The starting design is a 73-residue minibinder against a polyketide cyclase from Dyella, whose sequence here may be just one domain.

Target: MALRRQSVFVPREPGEVFALVDDVASMHRWLDRCIRVQKYHGGENAVGDALRCVYQGVTRHGVLTGAIVAREPRRSLACEYAGRFIHVALDFSLSPRGEGTYLTHTVQVTPTSWLARWSLPLIRRLLDRHVAGTVHALRRCLLAAPEDLVVMSPR

Starting design: DLDIDIDNLSEEQLEALNKMVDRVKRLKEEEGYSAEEILKILEKEAEKYKEKGDFKALRFFAYLFFAASPYLQ

The two are predicted to dock like this:
């Protein structure tokens, strides 16, 4: 299997960070290689809620189906997806730190076939980029202002 | 051992990937195989590399399969 983890400090309180993470339909805004997440159940997220994720593979879009497998408001959200040839576990853990949040993103990919196991070195490289890209994009999303007054960096 | 840059595939890598994609599409659409049956066909072919001890070819084949696998999902 392949497992990667990355942490980042966000100067936002855990409730604000969790609200973004828990809005699964908006995950494509910051979750690396995520194109769309669809939730089948309305209302507040709950363990067992089914999810469908469209993702950017190496050259083509793919689809994974799965569910929310753990949720603790302001603290964590975990999802598991099953493809035909891989199992994917995504986790976001939040810890208060001062007036901000220490966010940890973990991804585990397990090949479910003999042939897919031989692609693990490629999967590991993809996951390295994924966890880094995700935590940076998530932090940017939380820190975005309606209008950027910095001369060098308009939105 | 193959140094695949997923943002910048070489011409040889892209050609090999396109051939794998075409093969998977043909097996699915023209031959009517399920995803599981296609996996078994590809595993049988990959076993030939393993039996010969050609692990470079085996890994390259697995990378092509992984890259083409979204067509099976």
């Amino acid at each position: 299997m392949a497992l990667r983890r990355q942490s980042v400090f966000v100067p936002r309180e855990p409730g604000e960070v969790f609200a973004l993470v828990d809005d699964v339909a908006s995950m494509h805004r910051w979750l690396d290689r995520c194109i769309r997440v669809q939730k089948y159940h309305g209302g507040e997220n709950a363990v067992g809620d089914a999810l469908r994720c469209v993702y950017q593979g190496v050259t083509r879009h793919g689809v994974l189906t799965g569910a929310i497998v753990a949720r603790e408001p302001r603290r964590s959200l975990a999802c598991e997806y099953a493809g035909r040839f891989i199992h994917v576990a995504l986790d976001f853990s939040l810890s208060p730190r001062g007036e901000g949040t220490y966010l940890t993103h973990t991804v585990q990919v397990t090949p479910t076939s003999w042939l897919a196991r031989w692609s693990l070195p490629l999967i590991r490289r993809l996951l390295d980029r994924h966890v880094a890209g995700t935590v940076h994009a998530l932090r940017r999303c939380l820190l975005a202002a309606p209008e950027d007054l910095v001369v060098m960096s308009p939105r | 051992d193959l140094d695949i840059d997923i943002d910048n595939l070489s011409e040889e890598q892209l050609e090999a990937l396109n051939k794998m994609v075409d093969r998977v599409k043909r097996l699915k659409e023209e031959e009517g195989y399920s995803a599981e049956e296609i996996l078994k066909i590809l595993e049988k072919e990959a076993e030939k590399y393993k039996e010969k001890g050609d692990f470079k070819a085996l890994r390259f084949f697995a990378y092509l399969f992984f890259a083409a696998s979204p067509y099976l999902q």

The binder's third helix lies along the target's helical stretch from Trp114 to Leu126 and reaches the target loops around Val58 and Phe85. Its second helix meets target Arg84, Trp114 and Leu115, while its N-terminal loop runs past target Arg125 and Arg129. Every structure and outcome here is computed, not measured. Each step mutates the reference, the best design so far.

## Step 1: I6L and L58I

Binder Ile6 rests on target Val58 and Leu126, and binder Leu58 on target Trp114 and Trp118. Together, I6L and L58I leave a much weaker predicted binder. Leu6 trades Val58 for target Leu122, and Ile58 keeps only Trp118. Side-chain shape seems to matter even at equal size, though either mutation could be responsible.

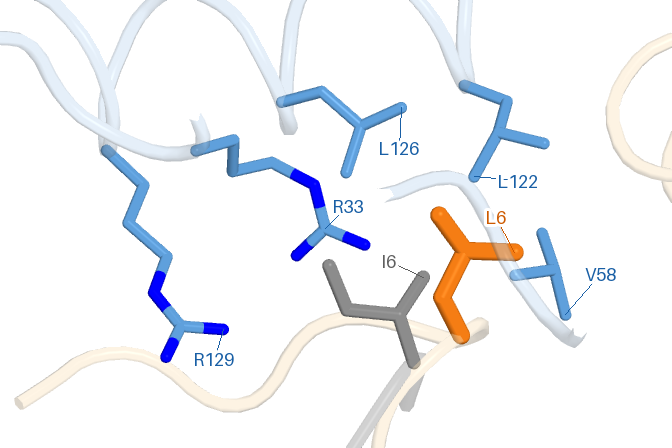
I6L, old side chain gray and new orange, with target Val58, Leu122 and Leu126 in blue. Throughout, dashed lines are the polar contacts of just the one model drawn; only those that persist from model to model count as bonds in the text.

## Step 2: L58A

L58A alone shortens the binder leucine that touches target Trp114 and Trp118. In this model, the binder appears far worse at binding. No reliable bound arrangement emerges, probably because a methyl group cannot span the two rings.

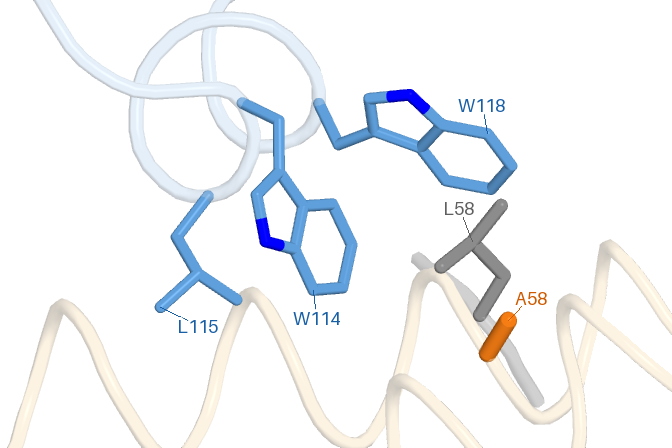
L58A with target Trp114, Leu115 and Trp118.

## Step 3: F61V and L72A

Binder Phe61 leans on target Leu115, while binder Leu72 touches target Phe85 and makes a backbone hydrogen bond to Arg84. The binder bearing F61V and L72A is predicted to underperform the reference. Neither smaller residue holds a consistent contact, so lost hydrophobic coverage is a plausible cause.

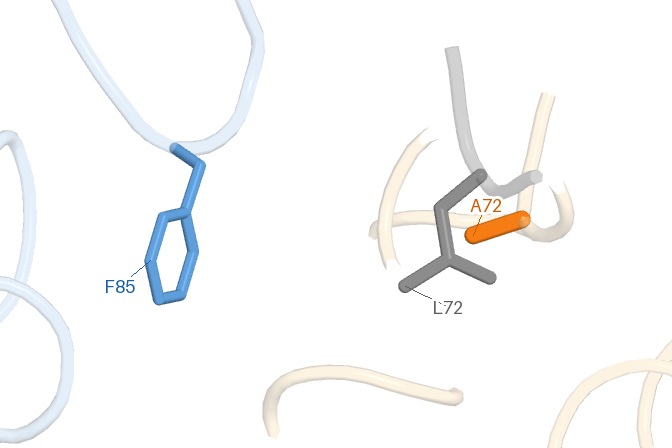
L72A with target Phe85.

## Step 4: Y71H

Binder Tyr71 lies against target Arg60 and hydrogen-bonds to it. There is reason to expect that Y71H makes binding stronger. His71 keeps the packing without the hydrogen bond, and target Thr59 gains a contact from binder Val21 and a backbone hydrogen bond from binder Ala67. The smaller ring may let the helix settle closer to this loop. Y71H joins the reference.

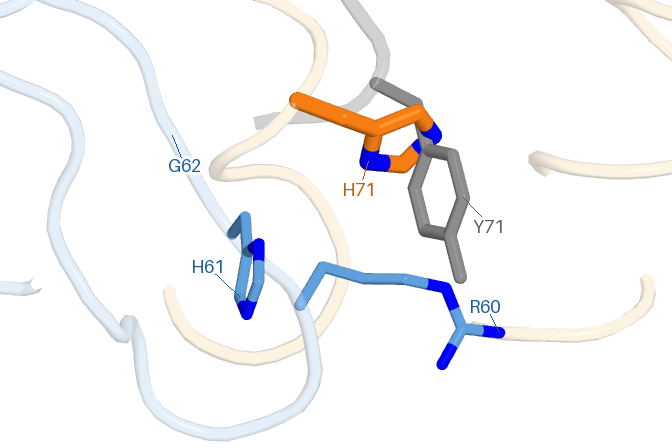
Y71H with target Arg60, His61 and Gly62.

## Step 5: I4F and E36D

Binder Ile4 makes a backbone hydrogen bond to target Arg125, and binder Glu36 now only grazes target Arg84. Once I4F and E36D are introduced, the binder is predicted to bind more tightly. Phe4 lies on target Leu122, and Asp36 packs against Arg84 in a salt bridge. Binder Asp5 also pairs with target Arg129, and binder Glu47 reaches target Trp114. Added hydrophobic cover and better charge pairing may both help, and both mutations carry forward.

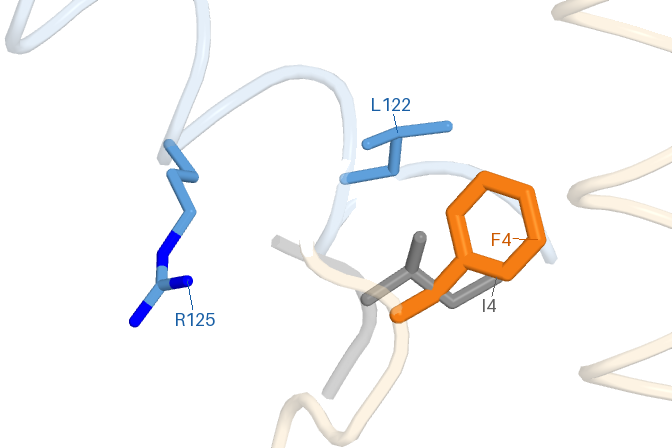
I4F with target Leu122 and Arg125.

## Step 6: K50P

Binder Lys50, in the second helix, brushes target Trp114. If K50P goes ahead, the reference is expected to remain by far the better binder. The variant finds no dependable placement. Lysine contributes little contact, so the likelier cause is proline disrupting the helix.

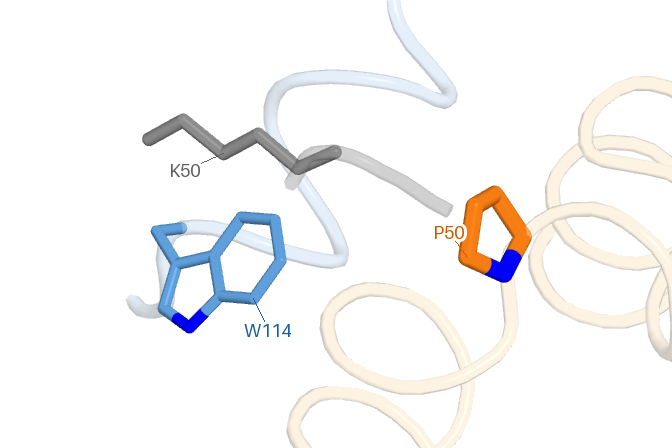
K50P overlaid on the reference pose, with target Trp114.

## Step 7: L2R and L58M

Binder Leu2 rests on target Arg125, and binder Leu58 on target Trp114 and Trp118. L2R with L58M leaves a weaker predicted binder. Met58 still reaches both rings, but Arg2 has no stable partner. Repulsion from Arg125 or methionine's flexibility could be the cost.

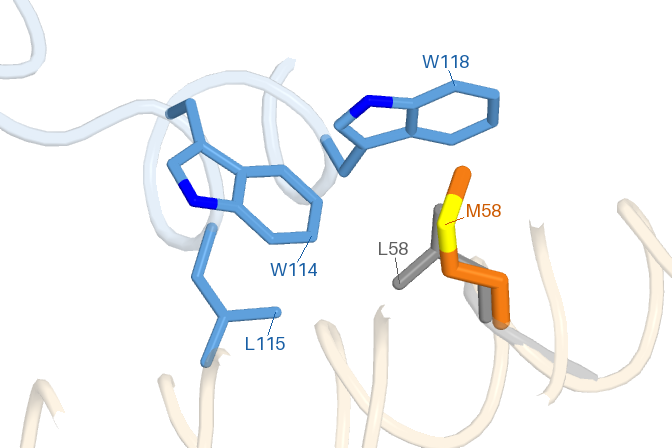
L58M with target Trp114, Leu115 and Trp118.

## Step 8: A67K

Binder Ala67 touches target Val58 and hydrogen-bonds through its backbone to Thr59. In this model, A67K appears to make the binder much worse at binding. Lys67 keeps Val58 but loses the Thr59 bonds and brings its positive charge near target Arg33. Repulsion and added bulk probably unsettle this close approach.

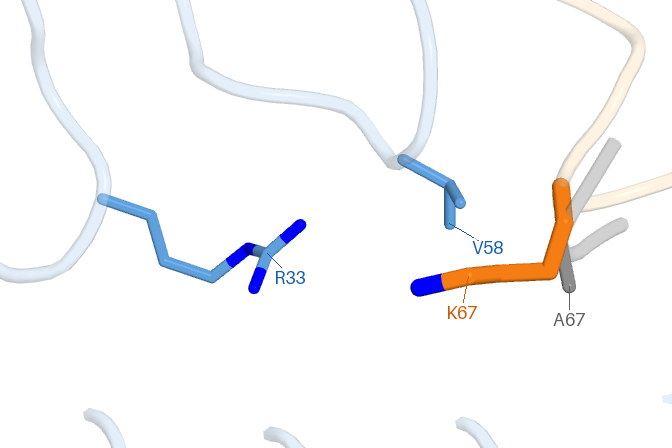
A67K with target Arg33 and Val58.

## Step 9: E43D

Binder Glu43 lies across target Trp114 and Leu115. The binder bearing E43D underperforms the reference in the prediction. Asp43 hardly reaches either residue. With the charge unchanged, glutamate's extra methylene seems to be what supplies the packing.

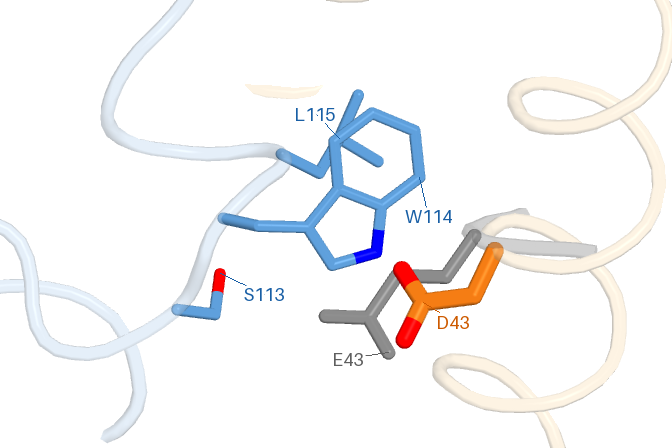
E43D with target Ser113, Trp114 and Leu115.

## Step 10: R59M and Y63I

Binder Arg59 touches target Trp118 and Pro121 and hydrogen-bonds to the Trp118 backbone. Binder Tyr63 covers target Ser119, Pro121 and Leu122. R59M and Y63I together are expected to weaken binding. Met59 retains only Pro121, and Ile63 no longer reaches that proline. Both the missing hydrogen-bond donor and the missing ring may count.

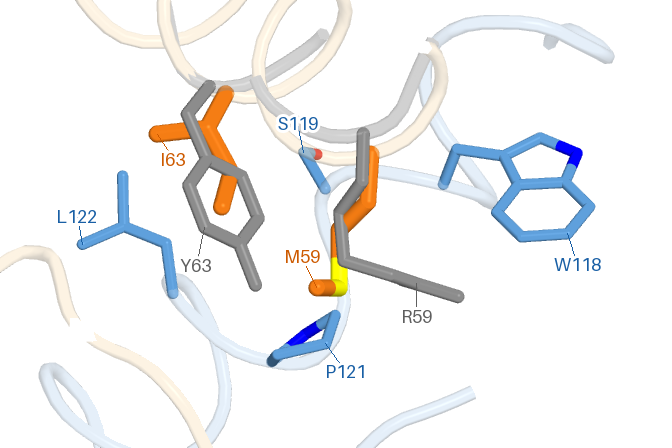
R59M and Y63I with target Trp118, Ser119, Pro121 and Leu122.

## Step 11: A62I

Binder Ala62 sits against target Trp118. Once A62I is introduced, predicted binding becomes far weaker. No convincing complex forms, which suggests too little room for a branched side chain between the helices.

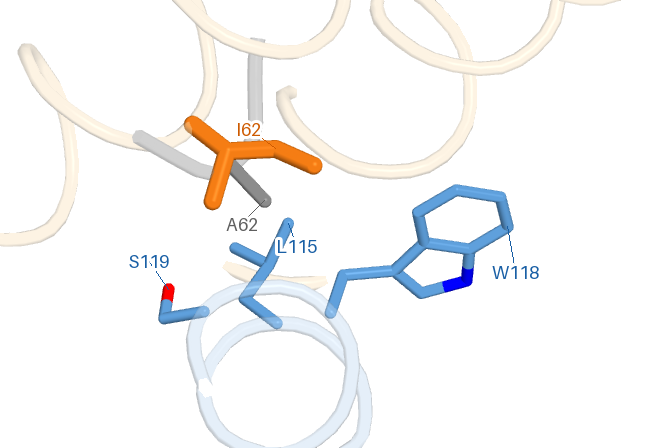
A62I with target Leu115, Trp118 and Ser119.

## Step 12: L42E and F65Y

Binder Leu42 skims target Leu115, while binder Phe65 contacts target Phe85, Leu115 and Ala116. If L42E and F65Y go ahead, the reference should remain the better binder in this model. Glu42 stays marginal, and Tyr65 keeps Phe85 and Leu115 but not Ala116. Both add polar groups near a hydrophobic patch, where shedding water may be costly.

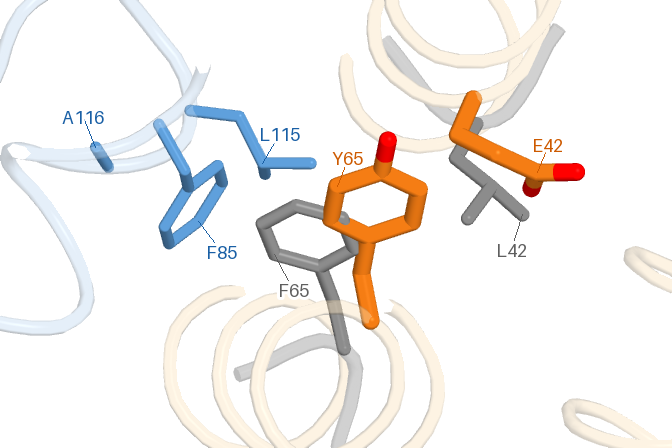
F65Y and L42E with target Phe85, Leu115 and Ala116.

## Step 13: F55R and P70K

Binder Phe55 touches target Trp118, and binder Pro70 fits against target Tyr55, Gly57 and Arg60. F55R with P70K leaves a much weaker predicted binder. Arg55 still meets Trp118, and Lys70 loses only Arg60. These modest changes do not fully explain the drop, though replacing rings with flexible cations on an arginine-rich surface may contribute.

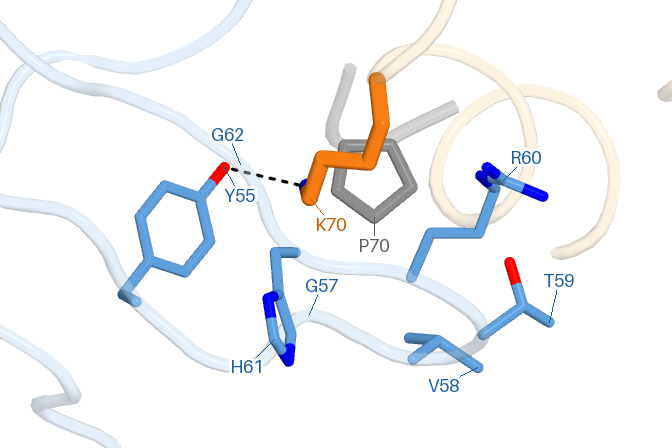
P70K with target Tyr55, Gly57 and Arg60.

## Step 14: L58K and A68P

Binder Leu58 spans target Trp114 and Trp118, whereas binder Ala68 is at the edge of contact with target Thr59 and Arg60. In this model, L58K and A68P appear to leave the binder far worse at binding. Its position on the target becomes uncertain. Either a charge at a hydrophobic contact or a new proline in the third helix could be enough.

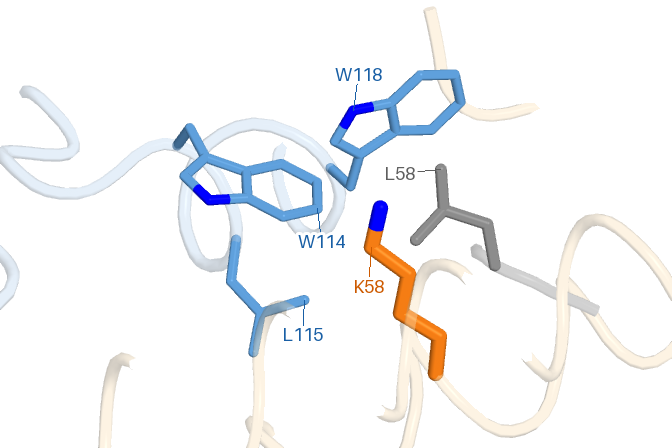
L58K overlaid on the reference pose, with target Trp114, Leu115 and Trp118.

## Step 15: D5F and I6F

Binder Asp5 forms a salt bridge with target Arg129, and binder Ile6 touches target Val58 and Leu126. The binder bearing D5F and I6F is predicted to fall short of the reference. Phe5 takes up target Arg33, Val58 and Leu126, while Phe6 lies on Val58 and Leu122. The salt bridge disappears and binder Phe4 loses Leu122, so the new rings seem to displace existing contacts.

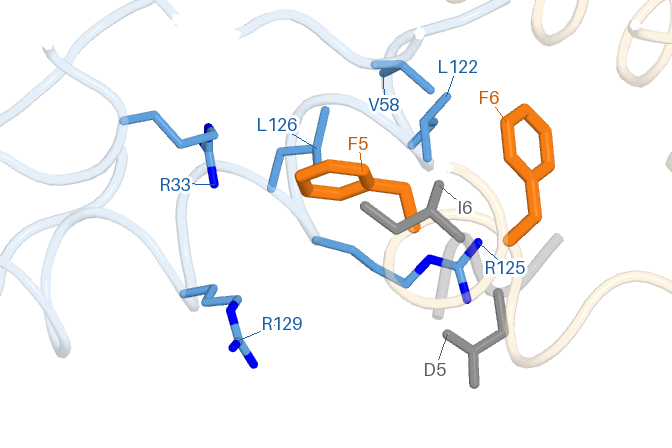
D5F and I6F with target Arg33, Val58, Leu122, Leu126 and Arg129.

## Step 16: F4Y and A62V

Binder Phe4 rests on target Leu122, and binder Ala62 on target Trp118. There is reason to expect that F4Y with A62V makes binding much weaker. Tyr4 has no lasting contact. Val62 touches Trp118 and Ser119, but binder Leu58 loses Trp114 and binder Arg59 loses its bond to the Trp118 backbone. Crowding at position 62 would agree with A62I, although F4Y may share the blame.

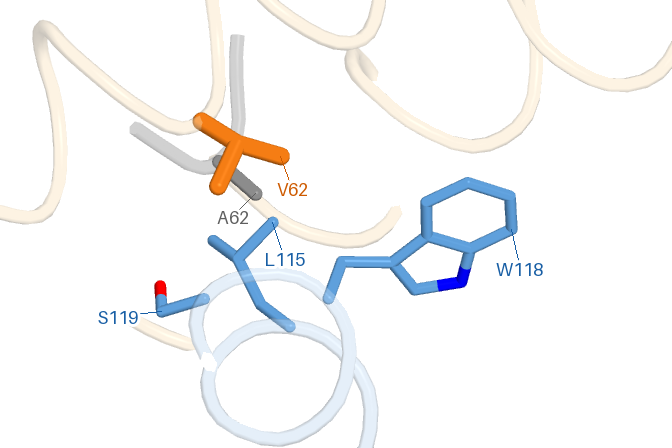
A62V with target Leu115, Trp118 and Ser119.

## Step 17: D36E and S69A

Binder Asp36 pairs with target Arg84, and binder Ser69 touches target Phe85. Once D36E and S69A are introduced, predicted binding is about the same. Glu36 drifts out of contact, while Ala69 keeps Phe85. The salt bridge and hydroxyl may be dispensable, or the two effects may cancel. The reference is retained.

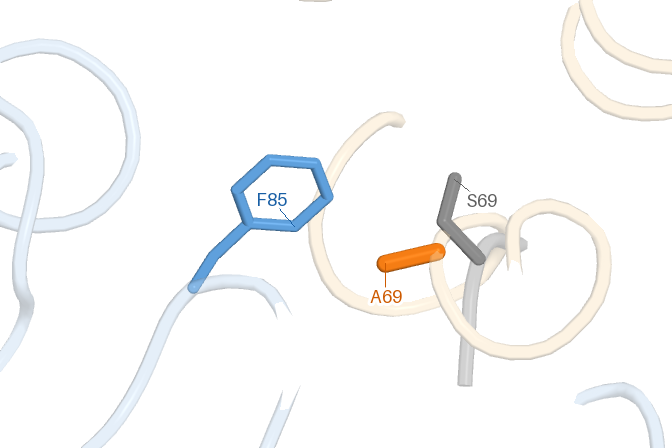
S69A with target Phe85.

## The final design

The best design comes from step 5 and carries I4F, E36D and Y71H. It is predicted to bind far better than the start, with a confidently modelled interface.

Final design: DLDFDIDNLSEEQLEALNKMVDRVKRLKEEEGYSADEILKILEKEAEKYKEKGDFKALRFFAYLFFAASPHLQ

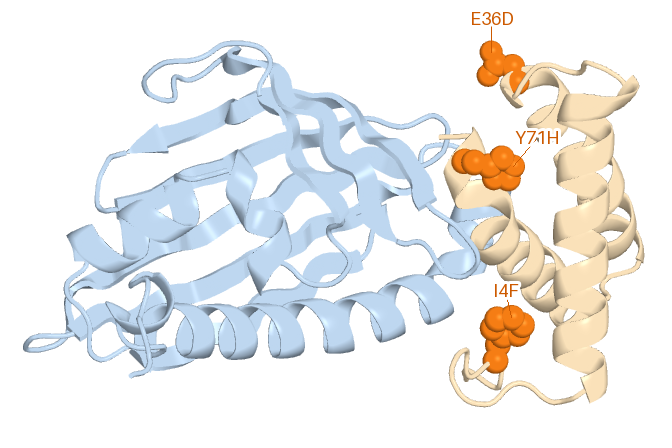
The final complex, target pale blue and binder pale orange, with side chains changed from the start as orange spheres.

## What the target wants

The predictions favor close hydrophobic packing around target Trp114, Leu115 and Trp118, with leucine at binder position 58, a small alanine at 62 and glutamate's reach at 43. They also favor keeping binder Phe55, Arg59, Phe61, Tyr63 and Phe65 along this target helix, though these are tested only in paired mutations.

At the target's Val58 to Arg60 loop, they favor binder Ala67 and a compact His71, with Pro70 retained. On less direct evidence, binder Phe4 and Ile6 suit target Leu122 and Leu126, and binder Asp5 and Asp7 suit target Arg129. Binder positions 36 and 69 look more forgiving.

The predictions disfavor branched bulk at binder position 62, shrinking 43 or 58, new prolines within the helices, and positive charge near the target's arginines.